The target is a threonyl and alanyl tRNA synthetase/DHHA1 domain protein from Acidobacteriota.

Target sequence, possibly one domain of the protein: MTFNSVVTDIRLESRTGLVGTWLMSLDHTEFLPGSTGILEAVTRSGTRLEIPVTSVITDDDGVTWHVVEKPLAAGTDVTGRTG

Starting nanobody, numbered sequentially along the chain: EVQLVESGGGLVQPGGSLRLSCAASGFTLSDYAMSWVRQAPGKGLEWIGTIFYGDSTKYNPSLKSLVTISRDNSKNTLYLQMNSLRAEDTATYYCAAWEVDDETGKLFGLDYWGQGTTVTVSS

This is the structural model for those sequences.
Amino acid sequence: MTFNSVVTDIRLESRTGLVGTWLMSLDHTEFLPGSTGILEAVTRSGTRLEIPVTSVITDDDGVTWHVVEKPLAAGTDVTGRTG
Amino acid sequence: EVQLVESGGGLVQPGGSLRLSCAASGFTLSDYAMSWVRQAPGKGLEWIGTIFYGDSTKYNPSLKSLVTISRDNSKNTLYLQMNSLRAEDTATYYCAAWEVDDETGKLFGLDYWGQGTTVTVSS
Repeated sequence: MTFNSVVTDIRLESRTGLVGTWLMSLDHTEFLPGSTGILEAVTRSGTRLEIPVTSVITDDDGVTWHVVEKPLAAGTDVTGRTG
Repeated sequence: EVQLVESGGGLVQPGGSLRLSCAASGFTLSDYAMSWVRQAPGKGLEWIGTIFYGDSTKYNPSLKSLVTISRDNSKNTLYLQMNSLRAEDTATYYCAAWEVDDETGKLFGLDYWGQGTTVTVSS
């Protein structure tokens, strides 16, 4: 399944050295809790980044967080591919 | 090997000033948009400001009068000057290097970030 969205927030969950576990929220998501997949970002110049989503969690406020090792800045347009 | 190393943190009294440094190695700092961010204990990341490679700056509006970001390209070093420090400024401070979309100028993927330096503001 694919869908389009925008990154709304990022948070650092934990780190080991230079490797972080980051949480990203989206304005719309088709990811279900416990699923995995890819977030893809494309610049207008055509550069593509594929960011693995290693886990998906929902917090007590109902916000869905996508767990990644490389965050994208808030405001970044993304395409999600659920796996 | 790419590194960003923050320094200059420590214990300061309320009302004091402090300058933090972020030394870059393995890449040219002026080729990136560089940010300072901070994380207080038990809180999320707070953006402080960003300096772009044309030396234009943007700041968190709530901090704009208290902070200044600058860089010295000959030393490949980014600086954060903080004034009028308060207890709520106690945090770990990080510098970060962002890719920028060439056409829009927006921040994109986070490429590098440092280990952080801790500032404690206490009377």

All structures and binding changes described here are computed predictions, not measurements.

## Trial 1: G109→H

What does G109→H do in the binder's CDR3 loop, where glycine only grazes target L49, K70, P71 and L72?

It is predicted to boost binding, and this variant becomes the current lead. Histidine rests against target L49, I51, K70 and L72 and hydrogen-bonds to the K70 backbone. Binder Y94, W98 and F108 gain packing, while E99 and D111 lose their salt bridges to target K70. Filling a largely nonpolar gap probably outweighs those losses.

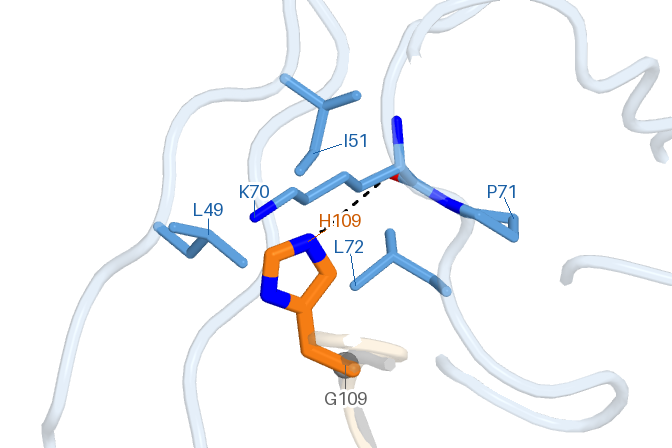
G109→H, with the old residue in gray, the new in orange, and target L49, I51, K70, P71 and L72 in blue. The close-ups each come from a single predicted structure, whose polar contacts are dashed; the text follows the consensus of the predictions, so the two can differ.

## Trial 2: D102→T/F108→N

Binder D102 hydrogen-bonds to target S45, while F108 lies against target A41, T43, L49, L72 and T76 and shares a backbone hydrogen bond with A73. How does D102→T/F108→N fare?

The pair is strongly disfavored by the calculation, which yields no reliable pose. A small polar amide probably cannot replace the well-surrounded ring, though this trial cannot separate the two substitutions.

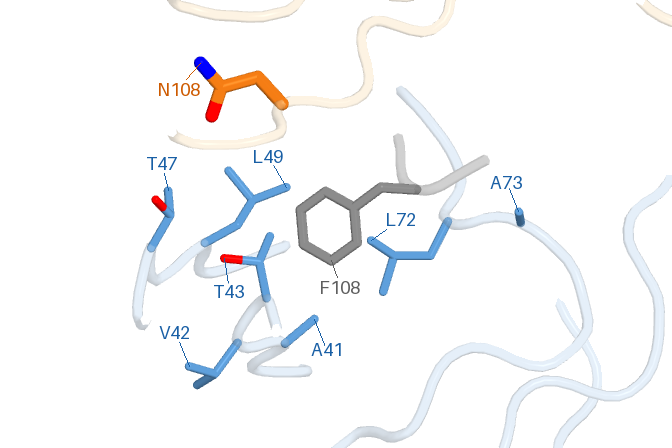
F108→N laid onto the earlier design's pose, near target A41, T43, L49, L72 and A73.

## Trial 3: T104→F

Binder T104 leans on target R44. What comes of T104→F?

It is predicted to diminish binding sharply, and the binder's placement becomes uncertain. Aromatic rings can stack on arginine, but this part of the loop may lack the room.

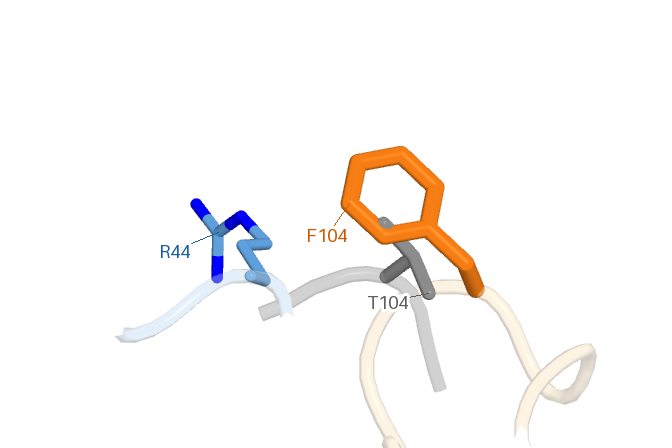
T104→F beside target R44.

## Trial 4: L107→I

What is the effect of L107→I, where the binder's leucine just brushes target A73 and T76?

This conservative substitution is predicted to be very damaging, leaving no dependable pose. The light contacts do not explain why, although branching next to the backbone might disturb the shape of CDR3.

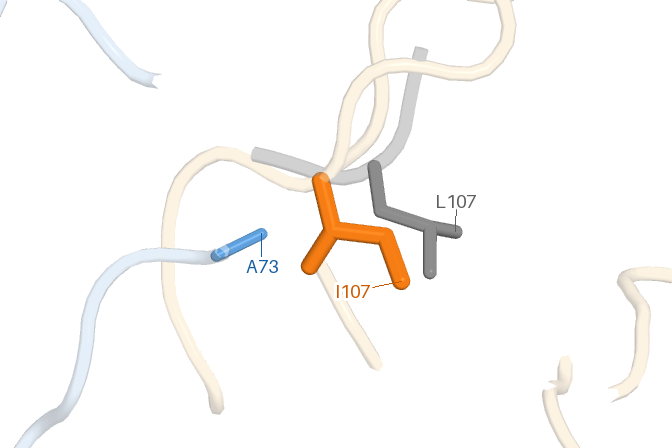
L107→I beside target A73.

## Trial 5: D111→L

In the current lead, the backbone of CDR3 residue D111 hydrogen-bonds to target K70. What happens with D111→L?

The variant is predicted to bind better and becomes the current lead, carrying G109→H/D111→L. The backbone bond stays, leucine adds no packing on the target, and binder W98 loses contact with target I10. These contacts do not account for the gain, but shedding a charge that no longer has a salt bridge may help.

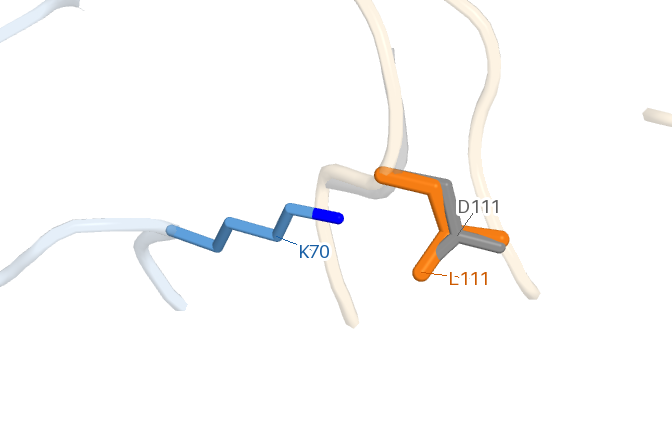
D111→L beside target K70.

## Trial 6: D101→K

Binder D101 sits against target T43 and R44 and hydrogen-bonds to the R44 backbone. What does reversing its charge with D101→K do?

The calculation strongly disfavors it. Lysine bonds to the backbone of target V42 instead, binder D102 loses its bond to target S45, and binder E103 loses its packing on R44 and S45. A longer, positive side chain near the target's arginine plausibly displaces this stretch of loop.

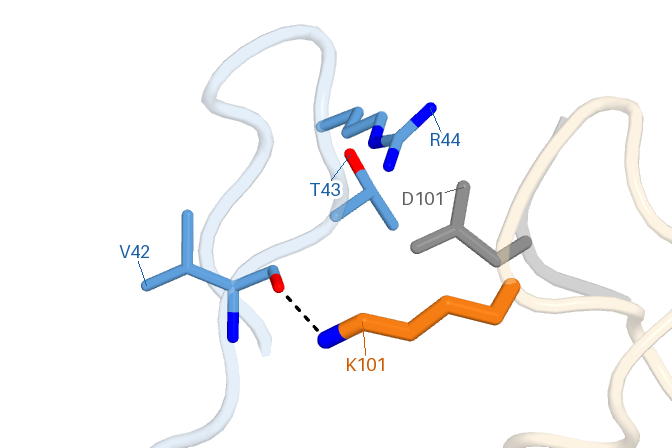
D101→K with target V42, T43 and R44.

## Trial 7: W98→F

Near the start of CDR3, binder W98 rests on target A73. How does W98→F compare?

It is predicted to bind far worse, with no trustworthy arrangement of the complex. The larger tryptophan ring may be needed to reach the target or to brace the loop.

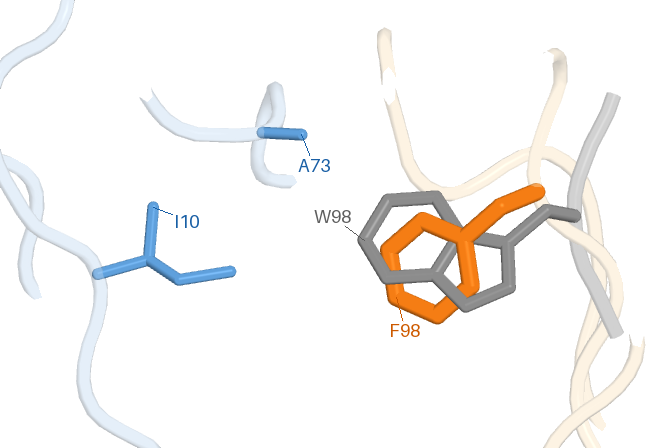
W98→F with target I10 and A73.

## Trial 8: L107→W

What about L107→W, which puts a large ring where the binder lightly touches target A73 and T76?

It is predicted to be very harmful, and no clear pose emerges. Since both an isomer of leucine and a much larger residue fare poorly, the loop may depend on leucine's particular shape.

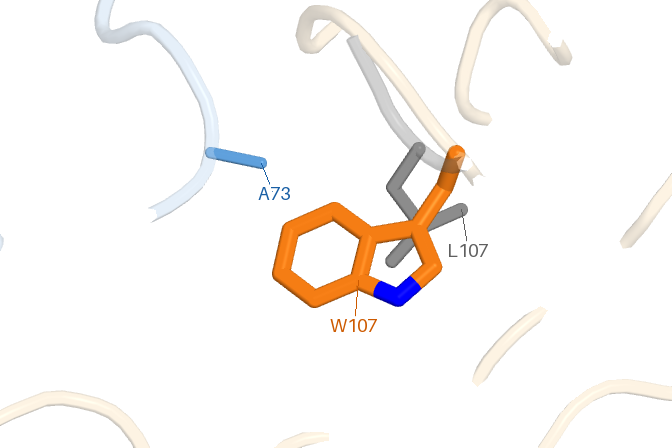
L107→W beside target A73.

## Trial 9: D102→N/F108→A

Binder D102 bonds to target S45, and F108 covers the target patch around A41, L49 and L72. What follows from D102→N/F108→A?

Binding is predicted to diminish greatly, and the complex cannot be modelled with confidence. Asparagine resembles aspartate, whereas alanine removes the whole ring, so position 108 is the likelier cause, although neither substitution is tested alone.

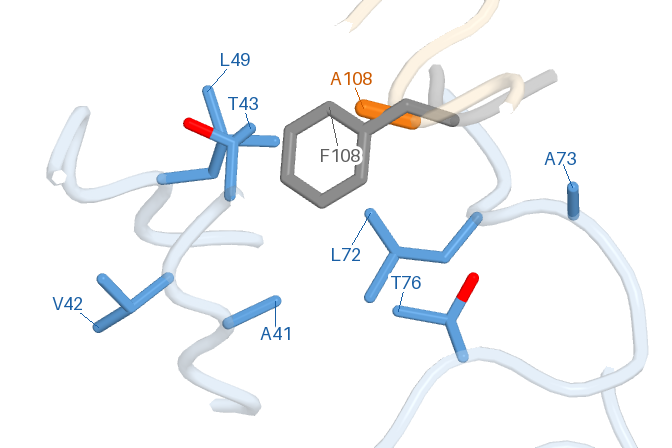
F108→A among target A41, T43, L49, L72, A73 and T76.

## Trial 10: H109→A

Binder H109 contacts target L49, I51, K70 and L72 and bonds to the K70 backbone. What does H109→A change?

The variant is predicted to bind much worse. Alanine only skims the site, and binder F108 loses contact with target L72, as do L111 and W113 with target K70. New contacts from framework W113 and Q115 to target L12 and R15 apparently cannot offset the reopened gap.

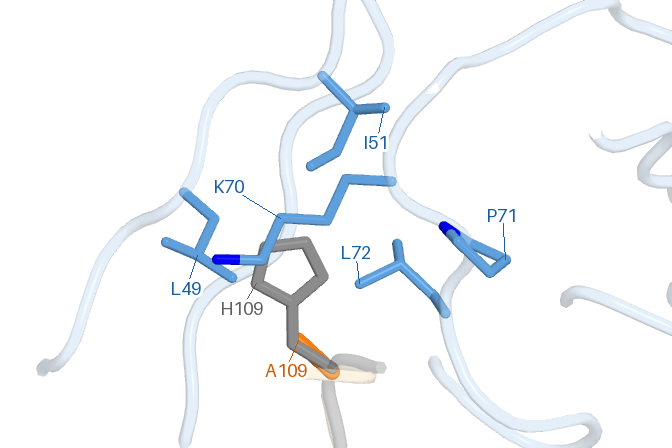
H109→A among target L49, I51, K70, P71 and L72.

## Trial 11: L110→D

Binder L110 nestles against target W22 and P71 and shares a backbone hydrogen bond with P71. How does L110→D turn out?

It is predicted to be severely damaging and gives no reliable pose. Burying a carboxylate against nonpolar tryptophan and proline rings is probably costly.

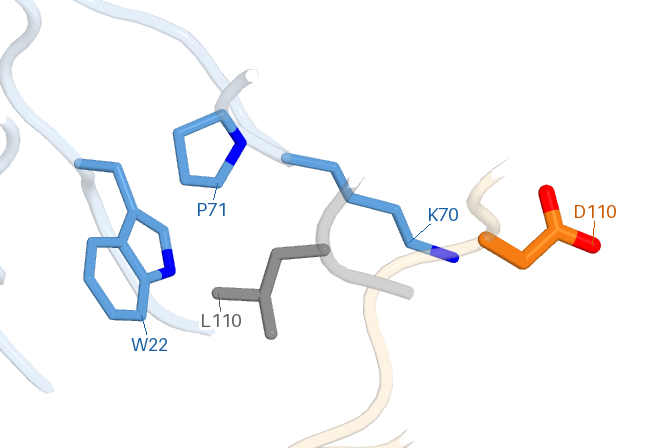
L110→D laid onto the earlier design's pose, with target W22, K70 and P71.

## Trial 12: W98→V

What if W98→V places a small branched side chain where the binder meets target A73?

The calculation heavily disfavors it, leaving the binding geometry unresolved. Together with W98→F, this suggests that being nonpolar is not enough here, and that tryptophan's size or shape matters.

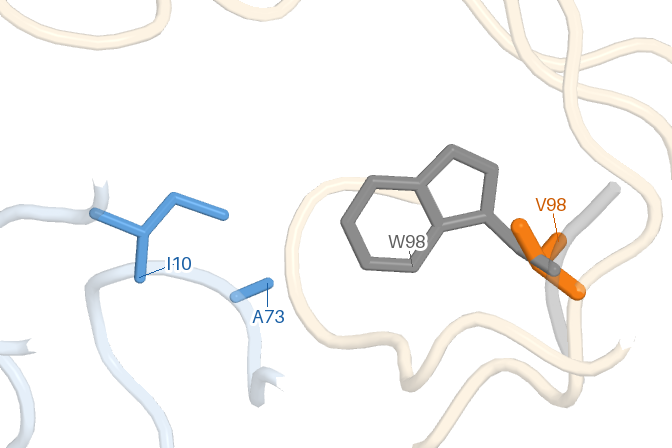
W98→V with target I10 and A73.

## Trial 13: H109→G

With L111 now in the binder, what does H109→G do by removing the side chain that meets target L49, I51, K70 and L72?

The reversion is predicted to be highly harmful. Glycine makes only glancing contact. Binder D102 and E103 lose their hold on target S45, and W113 replaces Y94 against target L12. As with alanine, unfilled space is the likely problem.

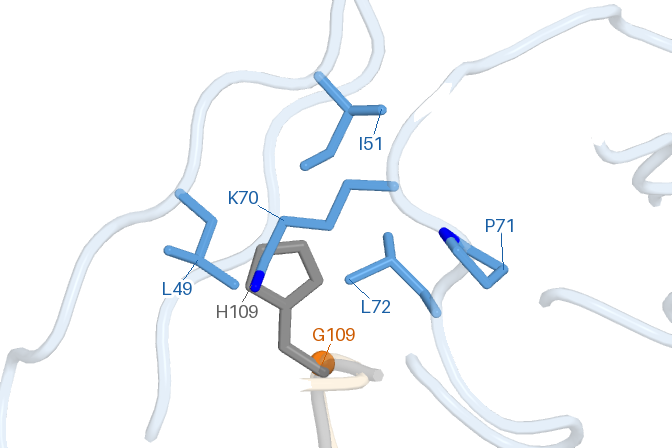
H109→G among target L49, I51, K70, P71 and L72.

## Trial 14: L110→K

How does L110→K fare at the binder position that lies on target W22 and P71?

It is predicted to bind far worse, and its placement is uncertain. Both charges are now disfavored here, consistent with a site that needs a nonpolar partner.

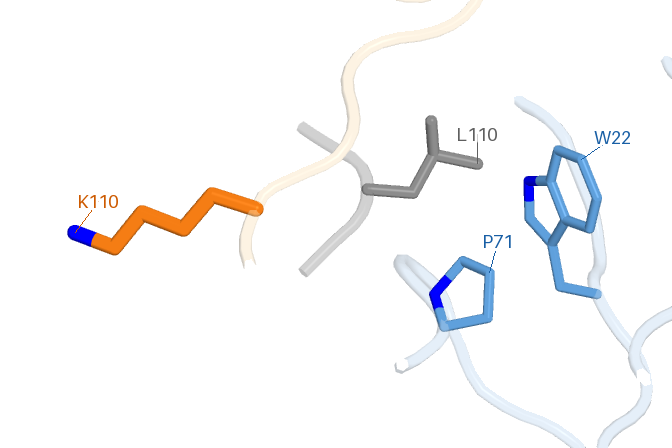
L110→K laid onto the earlier design's pose, with target W22 and P71.

## Trial 15: E103→Q

Binder E103 lies along target R44 and S45. What happens when E103→Q removes its charge?

The substitution is predicted to be harmless but no real gain, so the current lead stands. Glutamine keeps the same contacts, suggesting that the charge is dispensable.

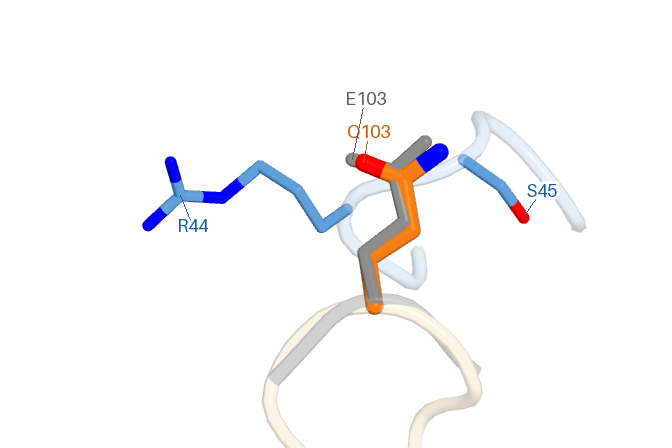
E103→Q beside target R44 and S45.

## Trial 16: D102→Y

What does D102→Y do, replacing the binder aspartate that hydrogen-bonds to target S45?

It is predicted to be tolerated, with about equal binding, and is not carried forward. Tyrosine finds no lasting target contact, so the lost bond probably matters little. This also points toward the loss of F108 as the trouble in trials 2 and 9.

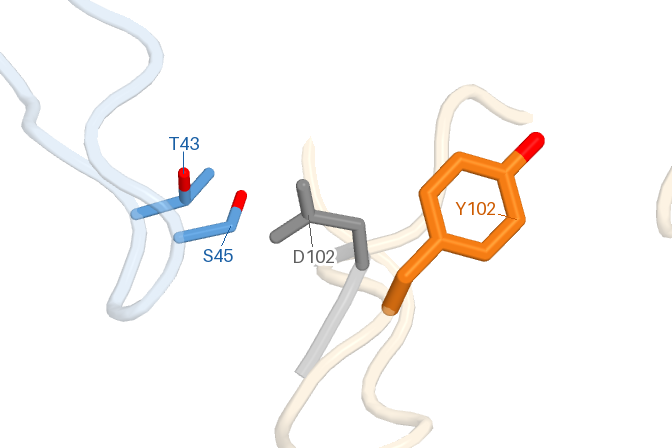
D102→Y near target T43 and S45.

## Trial 17: D102→T/G105→E

Binder D102 bonds to target S45, while G105 has no consistent partner on the target. What comes of D102→T/G105→E?

The pair is predicted to be advantageous and joins the current lead. Threonine only grazes S45, and glutamate makes no stable target contact. Binder D101 gains a hydrogen bond to the target S45 backbone, while H109 loses contact with target I51. A small adjustment of the loop may be responsible, but neither substitution can be credited alone.

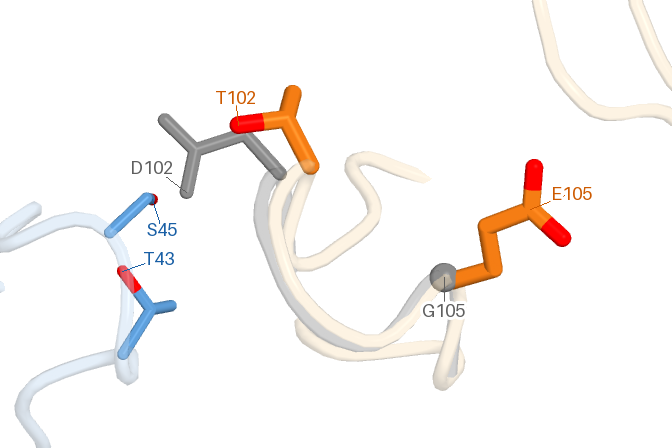
D102→T/G105→E with target T43 and S45.

## Which design comes out on top?

The best design carries D102→T/G105→E/G109→H/D111→L. It is predicted to bind far better than the start, with a confidently modelled interface.

Its sequence: EVQLVESGGGLVQPGGSLRLSCAASGFTLSDYAMSWVRQAPGKGLEWIGTIFYGDSTKYNPSLKSLVTISRDNSKNTLYLQMNSLRAEDTATYYCAAWEVDTETEKLFHLLYWGQGTTVTVSS

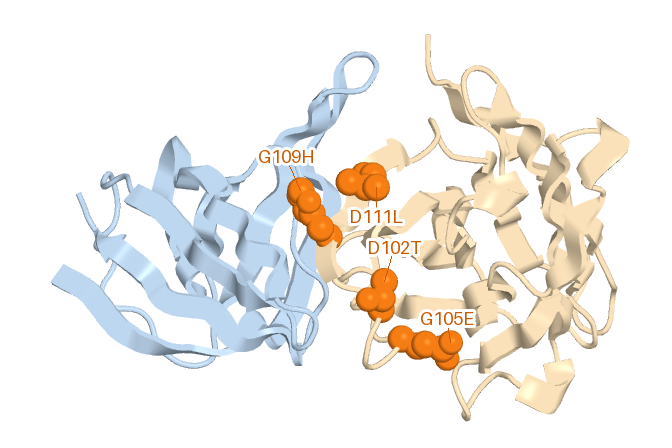
The whole final complex, with the target in pale blue, the binder in pale orange and side chains that differ from the start as orange spheres.

## What does this target want from a binder?

The predictions favor a snug CDR3 core at binder positions 108 to 110, hydrogen-bonded to the target backbone at K70, P71 and A73. They favor phenylalanine at 108 over target A41, L49 and L72, a space-filling, hydrogen-bonding histidine at 109, and a nonpolar leucine at 110 against target W22 and P71. Around this core, they prefer tryptophan at 98, leucine at 107, and leucine over aspartate at 111.

Facing target T43, R44 and S45, the predictions favor a short, acidic D101 and a compact T104, while binder positions 102 and 103 allow some variety. Framework Q39, L45, Y94 and W113 extend the modelled interface around target L12 and W22, though their preferences are untested.

The changes the predictions disfavor are shrinking 98, 109 or probably 108, placing a charge at 110 or a lysine at 101, putting a bulky ring at 104, and reshaping 107, however light its contact looks.